The target is the protein TusC homolog.

Target sequence: MSKICIINTRPPYGSTAAKDALDTALVSASYDQDTSLLFLGDGIYQLMKGQQPEALPQKNPGAMFQALEMYGIENVLLCLEDMLDRGLQESDLTIPVQLLARKEIGGWLGQQDRVFNF

Starting nanobody (both chains are numbered sequentially): QVQLVESGGGLVQAGGSLRLSCAASGNIRNIIAVGWYRQTPGSQRELVATIIGDDLEDAGNTNYVDSVKGRFTISGDNAKNTVYLQMSSLKPEDTAVYYCNLVQRKSGRPGFYDYWGQGTQVTVSS

Co-folded model of the target and the binder:
Amino acid sequence: MSKICIINTRPPYGSTAAKDALDTALVSASYDQDTSLLFLGDGIYQLMKGQQPEALPQKNPGAMFQALEMYGIENVLLCLEDMLDRGLQESDLTIPVQLLARKEIGGWLGQQDRVFNF
Amino acid sequence: QVQLVESGGGLVQAGGSLRLSCAASGNIRNIIAVGWYRQTPGSQRELVATIIGDDLEDAGNTNYVDSVKGRFTISGDNAKNTVYLQMSSLKPEDTAVYYCNLVQRKSGRPGFYDYWGQGTQVTVSS
């Protein structure tokens, strides 16, 4: 079982990046890979209530959370400083996340077998 | 539950100084960040300064918004569970309600709590 990290840096619209990242994560999990999602910068807006990635065409506020739960993806991480800089609160997010300080991200990524950046 | 109580706001002339305090009480464990934010009417809440981690006295893990660098200092006292914002060289644009924030990791599961104080008004006259 490989450790796979899918990095999300782009907002939920204006490109296919969010959709491609989610699709890659779901495929990875369907092949029994230990799959994690890491949200950085503007990618954190993909987790806001009222934001839905294009890969989940249903207009359900929890559609991403339901997909991740269905595929058994439990590791969703978010850069602490990027969240604080944008003034986001726990109540703004659609799913529970683990927070990593920016200085911890490099070491955490070093524990992954493969990293895909979107 | 964690309660945050700010104090130290008030009216001050431009160029003056104020020291804000934020006393935290309750179940204060698993802290991952504390900070000060400010908000003016009609604007979104703006980050002012943060300490990252559970050591409120760790000056090496502080961050500031560019507009306050060199003028404001965030610090803390672990024994008192209190966070401070020393504000100097105050400008009229620093006028805002200042809020204290504490971010706490949930125990035994993913997620976090964020707590906010009631806010304290800082008014800088020109």
């Amino acid at each position: 079982m490989s450790k796979i990290c899918i990095i999300n840096t782009r907002p939920p619209y204006g490109s296919t990046a969010a959709k491609d990242a989610l699709d890659t994560a779901l495929v990875s999990a369907s092949y029994d890979q230990d799959t994690s999602l890491l949200f950085l910068g503007d990618g954190i807006y993909q987790l806001m209530k009222g934001q839905q990635p294009e890969a989940l065409p249903q207009k359900n506020p929890g559609a991403m959370f339901q997909a991740l739960e269905m595929y058994g993806i439990e590791n969703v991480l978010l850069c602490l400083e990027d969240m604080l800089d944008r003034g986001l609160q726990e109540s703004d997010l659609t799913i529970p996340v683990q927070l990593l300080a920016r200085k911890e991200i490099g070491g955490w990524l070093g524990q992954q077998d493969r990293v895909f950046n979107f | 539950q964690v309660q945050l109580v700010e104090s130290g706001g008030g009216l001050v002339q431009a160029g003056g100084s104020l020291r804000l305090s934020c006393a935290a009480s309750g179940n204060i464990r698993n802290i991952i960040a504390v900070g000060w934010y400010r908000q003016t009417p009609g604007s979104q809440r703006e980050l002012v300064a943060t300490i990252i981690g559970d050591d409120l006295e760790d000056a090496g893990n502080t961050n500031y918004v560019d507009s306050v660098k060199g003028r404001f200092t965030i610090s803390g006292d672990n024994a008192k569970n209190t966070v401070y914002l020393q504000m100097s060289s105050l400008k009229p644009e620093d006028t805002a309600v200042y809020y204290c924030n504490l971010v706490q990791r949930k125990s035994g599961r993913p997620g976090f709590y964020d707590y906010w104080g009631q806010g304290t008004q800082v008014t800088v006259s020109s």

Every structure and binding effect here is computed, a call based on how a model judges the interface rather than a measurement.

## I32L and A33L

The first design changes two neighbors in the binder's CDR1: Ile32, which rests against the target's Leu99, and Ala33, which meets the target's Leu80. The binder with I32L and A33L is predicted to fall far short of the starting nanobody, which stays the best design so far.

The model cannot place the variant reliably. Leucine suits such greasy partners chemically, so shape may be the problem, though either mutation could be responsible.

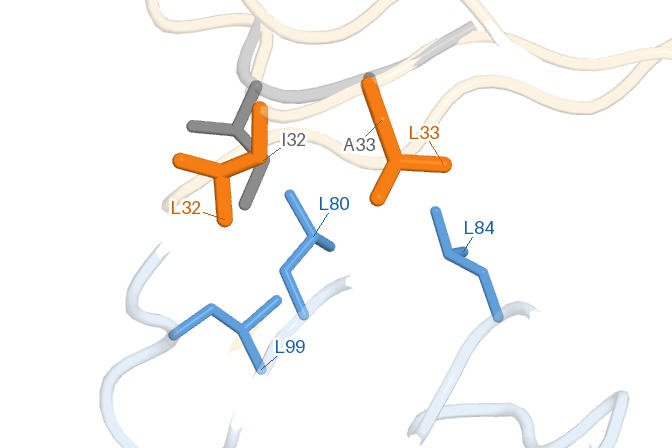
I32L and A33L on the earlier pose near target Leu80, Leu84 and Leu99, with old side chains gray, new ones orange and target residues blue. In every panel, a dashed line is a polar contact in that particular model; only those that persist from model to model count as bonds in the text.

## A33G

A33G removes the methyl group with which the binder's Ala33 touches the target's Leu80. Next to the starting nanobody, this variant is predicted to bind better, and it becomes the best design so far.

Gly33 only grazes Leu80, but the binder's Ile32 and Val103 now reach that leucine. Binder Arg105 gains a salt bridge to target Glu104, while binder Phe112 loses contact with target Gln89. Removing the methyl probably lets the surrounding side chains settle closer around Leu80.

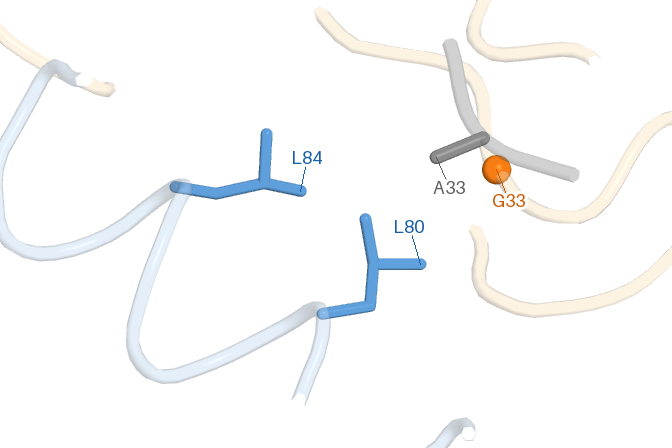
A33G beside target Leu80 and Leu84.

## I52L and V103P

The binder's Ile52, in CDR2, lies against target Leu80 and Glu81, and its Val103, in CDR3, also touches Leu80. With I52L and V103P, predicted binding deteriorates sharply, and the A33G design stays ahead.

No dependable binding mode emerges. Leucine moves a branch point, while proline restricts the backbone and removes a hydrogen-bond donor. Either could disturb the fit around Leu80.

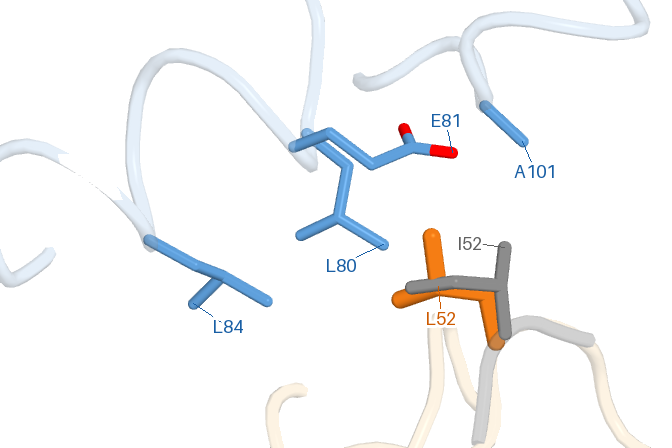
I52L on the earlier pose, with target Leu80, Glu81, Leu84 and Ala101.

## G111V

Gly111, in the binder's CDR3, makes a backbone-to-backbone hydrogen bond with target Val97. Introducing G111V greatly lowers predicted affinity, so the mutation is dropped.

The variant's position on the target is uncertain. Glycine allows close approach and unusual backbone angles, and a branched side chain may deny the loop one or both.

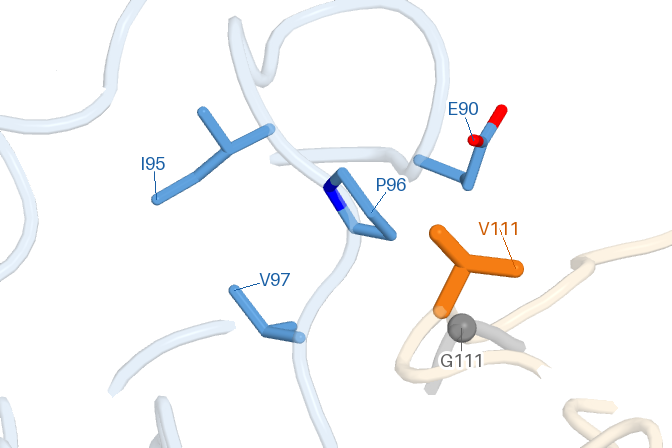
G111V on the earlier pose, near target Glu90, Ile95, Pro96 and Val97.

## I52Y

This design puts tyrosine in place of the binder's Ile52, which contacts target Leu80 and Glu81. With I52Y in place, the binder appears in the model to trail the best design so far by a wide margin, and it is set aside.

There is no trustworthy complex to inspect. A long, flat ring may simply fit poorly where a compact aliphatic side chain sat.

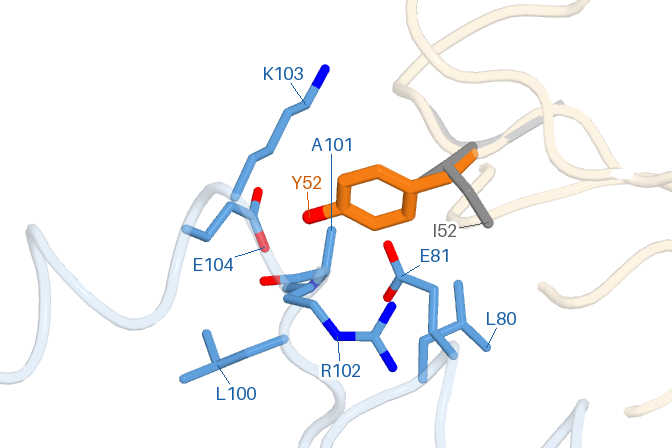
I52Y on the earlier pose, with target Leu80, Glu81 and the stretch from Leu100 to Glu104.

## R105S and F112L

In CDR3, the binder's Arg105 hydrogen-bonds to the backbone of target Leu99 and pairs with target Glu104. Binder Phe112 nestles among target Met83, Glu90, Leu93, Val97 and Leu99. The binder with R105S and F112L is predicted to do far worse than the best design so far, and neither mutation is kept.

The model finds no convincing fit. Serine lacks arginine's reach and charge, and leucine covers less surface than phenylalanine, so two anchors may be weakened at once.

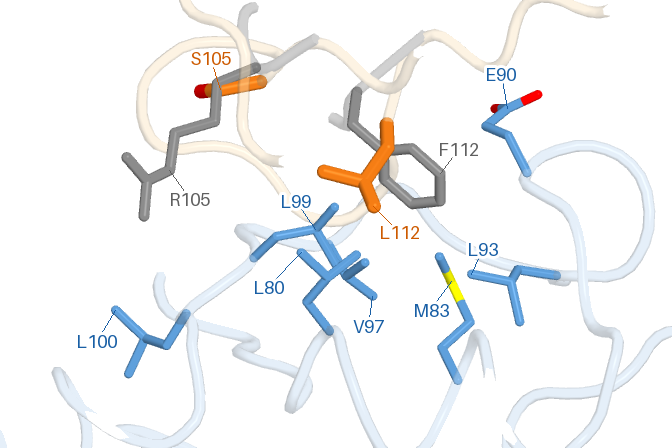
F112L and R105S on the earlier pose, with target residues including Met83, Leu93, Val97 and Leu99.

## P110I and D114N

The binder's Pro110 brushes target Glu74, Pro96, Val97 and Gln98. Further along CDR3, Asp114 sits against target Gln89 and Glu90 and hydrogen-bonds to the Glu90 backbone. Next to the best design so far, the P110I and D114N variant is expected to bind much worse, and it is discarded.

Its placement is unresolved. Losing proline may loosen the loop, and asparagine lacks aspartate's charge, but the two effects cannot be separated.

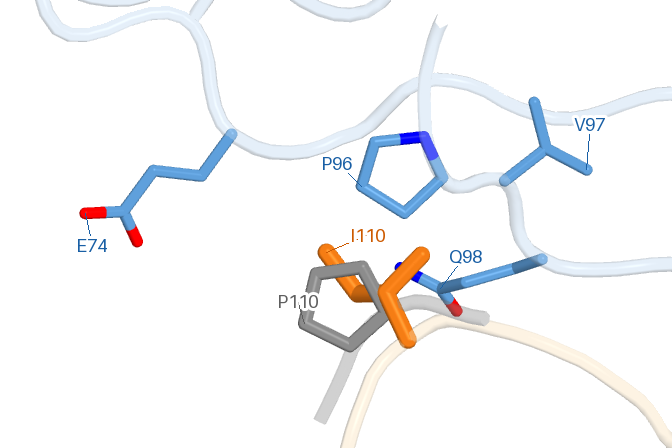
P110I near target Glu74, Pro96, Val97 and Gln98.

## K106R

Lys106, in the binder's CDR3, has no lasting contact with the target. With K106R, predicted binding improves, and the design carrying A33G and K106R takes the lead.

Arg106 keeps the positive charge and likewise makes no consistent contact, so the contacts do not explain the gain.

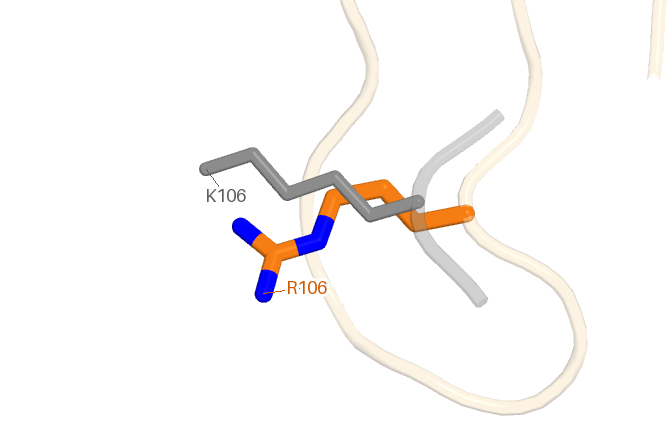
K106R, with no target residue close enough to be drawn.

## I32V and I52M

The binder's Ile32 now touches target Leu80, Leu99, Leu100 and Ala101, while Ile52 still meets Leu80 and Glu81. Introducing I32V and I52M lowers predicted affinity steeply, and both isoleucines stay.

The model settles on no clear arrangement. Valine shortens one side chain and methionine makes the other more flexible, and either might loosen the hold on Leu80. All three designs that replace Ile52 fare badly, although only I52Y tests that position alone.

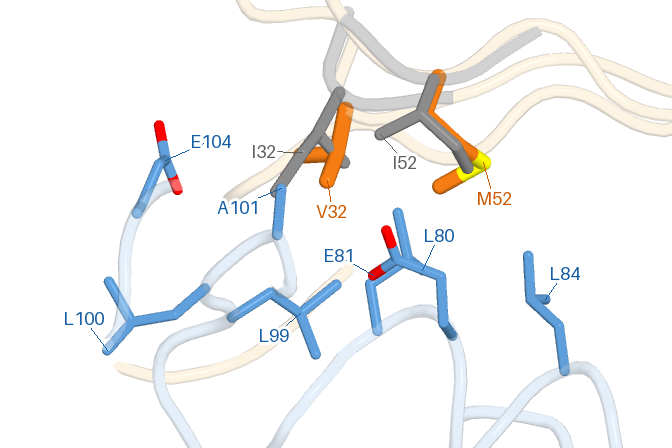
I32V and I52M on the earlier pose, with target residues including Leu80, Glu81, Leu99 and Ala101.

## R109D and G111L

R109D reverses the charge of a binder CDR3 residue that skims target Gln98, and G111L replaces the glycine bonded to target Val97. With both in place, the binder appears in the model to lag far behind the best design so far, and neither is retained.

It docks differently, with Leu111 against target Lys59 and Asp109 just reaching target Lys19. As with valine, bulk at position 111 may disrupt the original backbone pairing, though the charge reversal could also contribute.

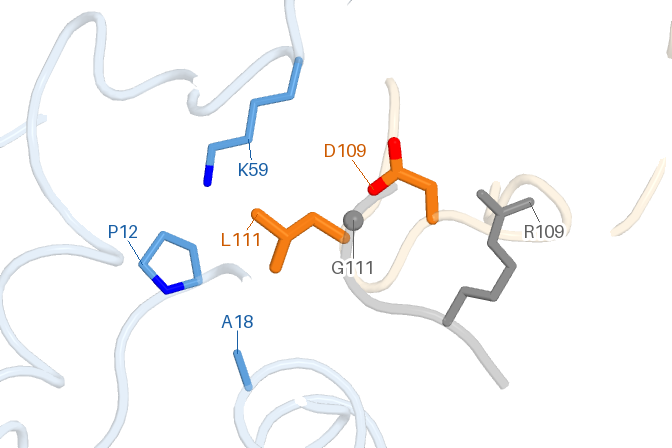
G111L and R109D, with the two binders superimposed near target Pro12, Ala18 and Lys59.

## D114V

This design changes only the binder's Asp114, which contacts target Gln89 and Glu90 and bonds to the latter's backbone. The binder with D114V is predicted to underperform the best design so far badly, so aspartate stays.

No reliable complex is found. Valine's side chain cannot hydrogen-bond and is probably a poor match for this polar loop. The earlier design containing the polar D114N also fared badly, so polarity alone may not suffice.

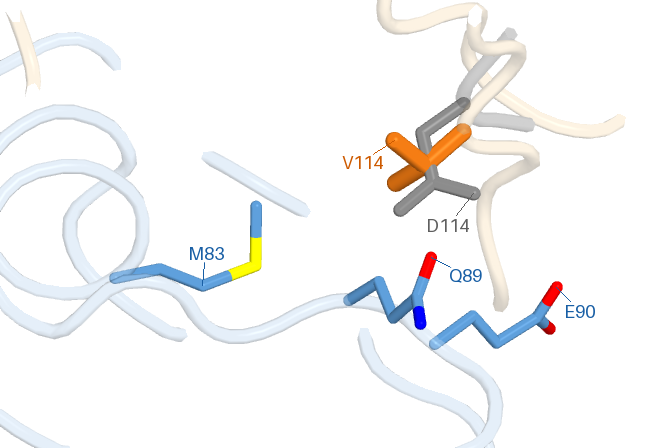
D114V beside target Met83, Gln89 and Glu90.

## I32M and N101A

The binder's Ile32 contacts target Leu80, Leu99, Leu100 and Ala101, while its CDR3 residue Asn101 lightly touches target Leu84. Next to the best design so far, the I32M and N101A variant is predicted to bind better, and both mutations join A33G and K106R.

Met32 keeps just Leu80 and Leu99, and the binder's new Ala101 has no regular partner. In the framework, Tyr37 gains a hydrogen bond to the backbone of target Leu84, and Leu47 picks up target Asp85. Binder Arg105 loses its salt bridge to Glu104, and binder Pro110 loses contact with target Pro96. A flexible methionine and a smaller alanine may let the framework lean toward the target's helix, but neither can be credited alone.

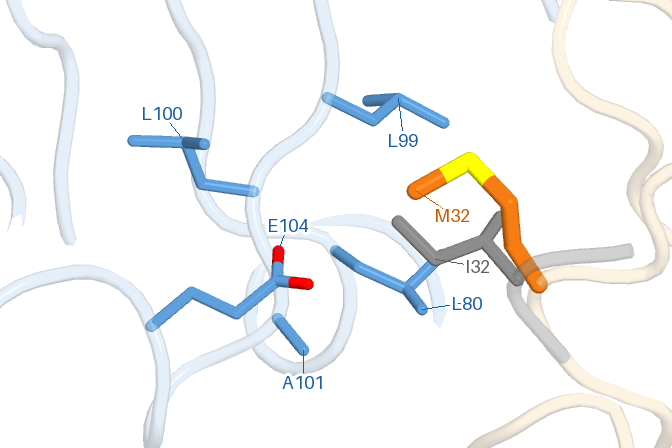
I32M with target Leu80, Leu99, Leu100, Ala101 and Glu104.

## F112N

The binder's Phe112 sits among target Met83, Glu90, Leu93, Val97 and Leu99. With F112N, predicted binding deteriorates heavily, and phenylalanine is retained.

The model cannot say where this variant sits. A small polar amide probably leaves this mostly hydrophobic patch unfilled, consistent with the poor showing of the design that contained the smaller leucine here.

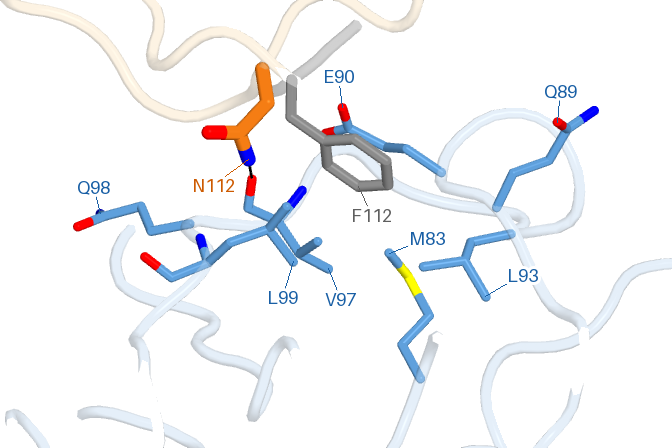
F112N with target residues including Met83, Glu90, Leu93, Val97 and Leu99.

## M32W

The binder's Met32 lies against target Leu80 and Leu99. Introducing M32W cuts predicted affinity drastically, so methionine remains.

The variant has no well-defined place on the target. Tryptophan's rigid double ring is probably too bulky for a spot that accommodates isoleucine or methionine.

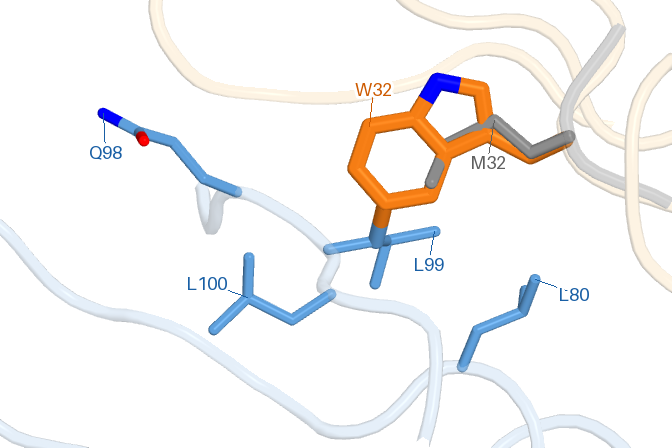
M32W near target Leu80, Gln98, Leu99 and Leu100.

## G111A

G111A adds a single methyl group to the binder's Gly111, the backbone partner of target Val97. With it in place, the binder appears in the model to be much weaker than the best design so far, and glycine stays.

Ala111 touches target Gln98, but the hydrogen bond to Val97 is gone, and the neighboring binder Phe112 loses target Leu93. Together with the valine and leucine designs, this suggests that even a small side chain pushes the loop out of position.

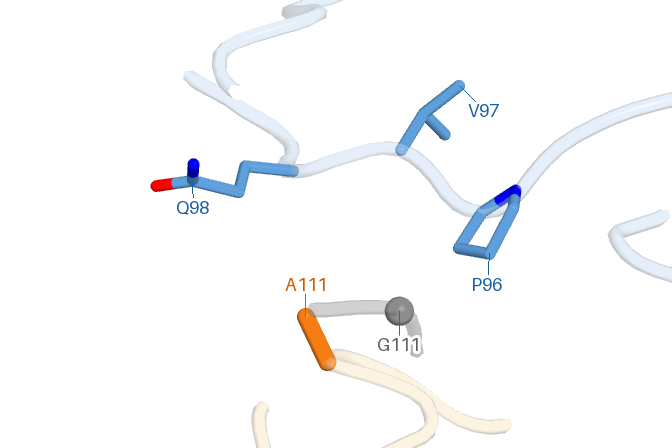
G111A beside target Pro96, Val97 and Gln98.

## What the predictions favor

The best design overall carries I32M, A33G, N101A and K106R. It is predicted to bind far better than the starting nanobody, and its interface is modelled with confidence.

Final sequence: QVQLVESGGGLVQAGGSLRLSCAASGNIRNIMGVGWYRQTPGSQRELVATIIGDDLEDAGNTNYVDSVKGRFTISGDNAKNTVYLQMSSLKPEDTAVYYCALVQRRSGRPGFYDYWGQGTQVTVSS

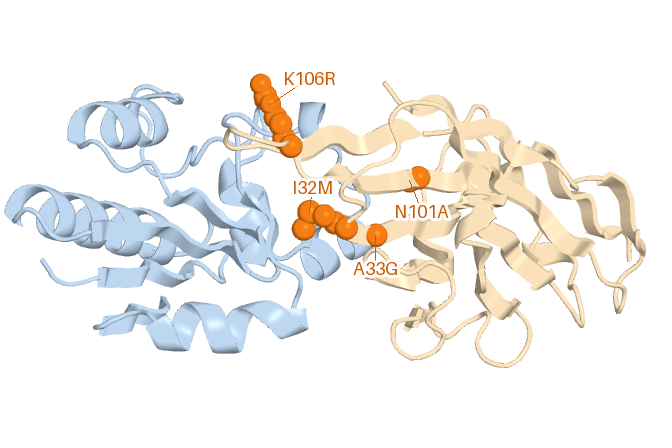
The whole final complex, with the target pale blue, the binder pale orange and side chains that differ from the start as orange spheres.

The predictions favor a close hydrophobic fit at two places. The target's Leu80 is surrounded by binder Met32, Ile52 and Val103, with glycine at 33 apparently making room. The patch formed by target Met83, Leu93, Val97 and Leu99 takes the aromatic ring of binder Phe112.

Hydrogen bonds to the target's backbone complete the interface: binder Tyr37 to Leu84, Arg105 to Leu99, Gly111 to Val97 and Asp114 to Glu90. The binder's framework adds Leu47 against target Asp85 and Trp116 against target Gln89. Arginine at binder position 106 is favored for reasons the contacts do not reveal.

The predictions argue against large rings at binder positions 32 and 52, a small polar residue at 112, a hydrophobic replacement for Asp114, and even a methyl group at 111.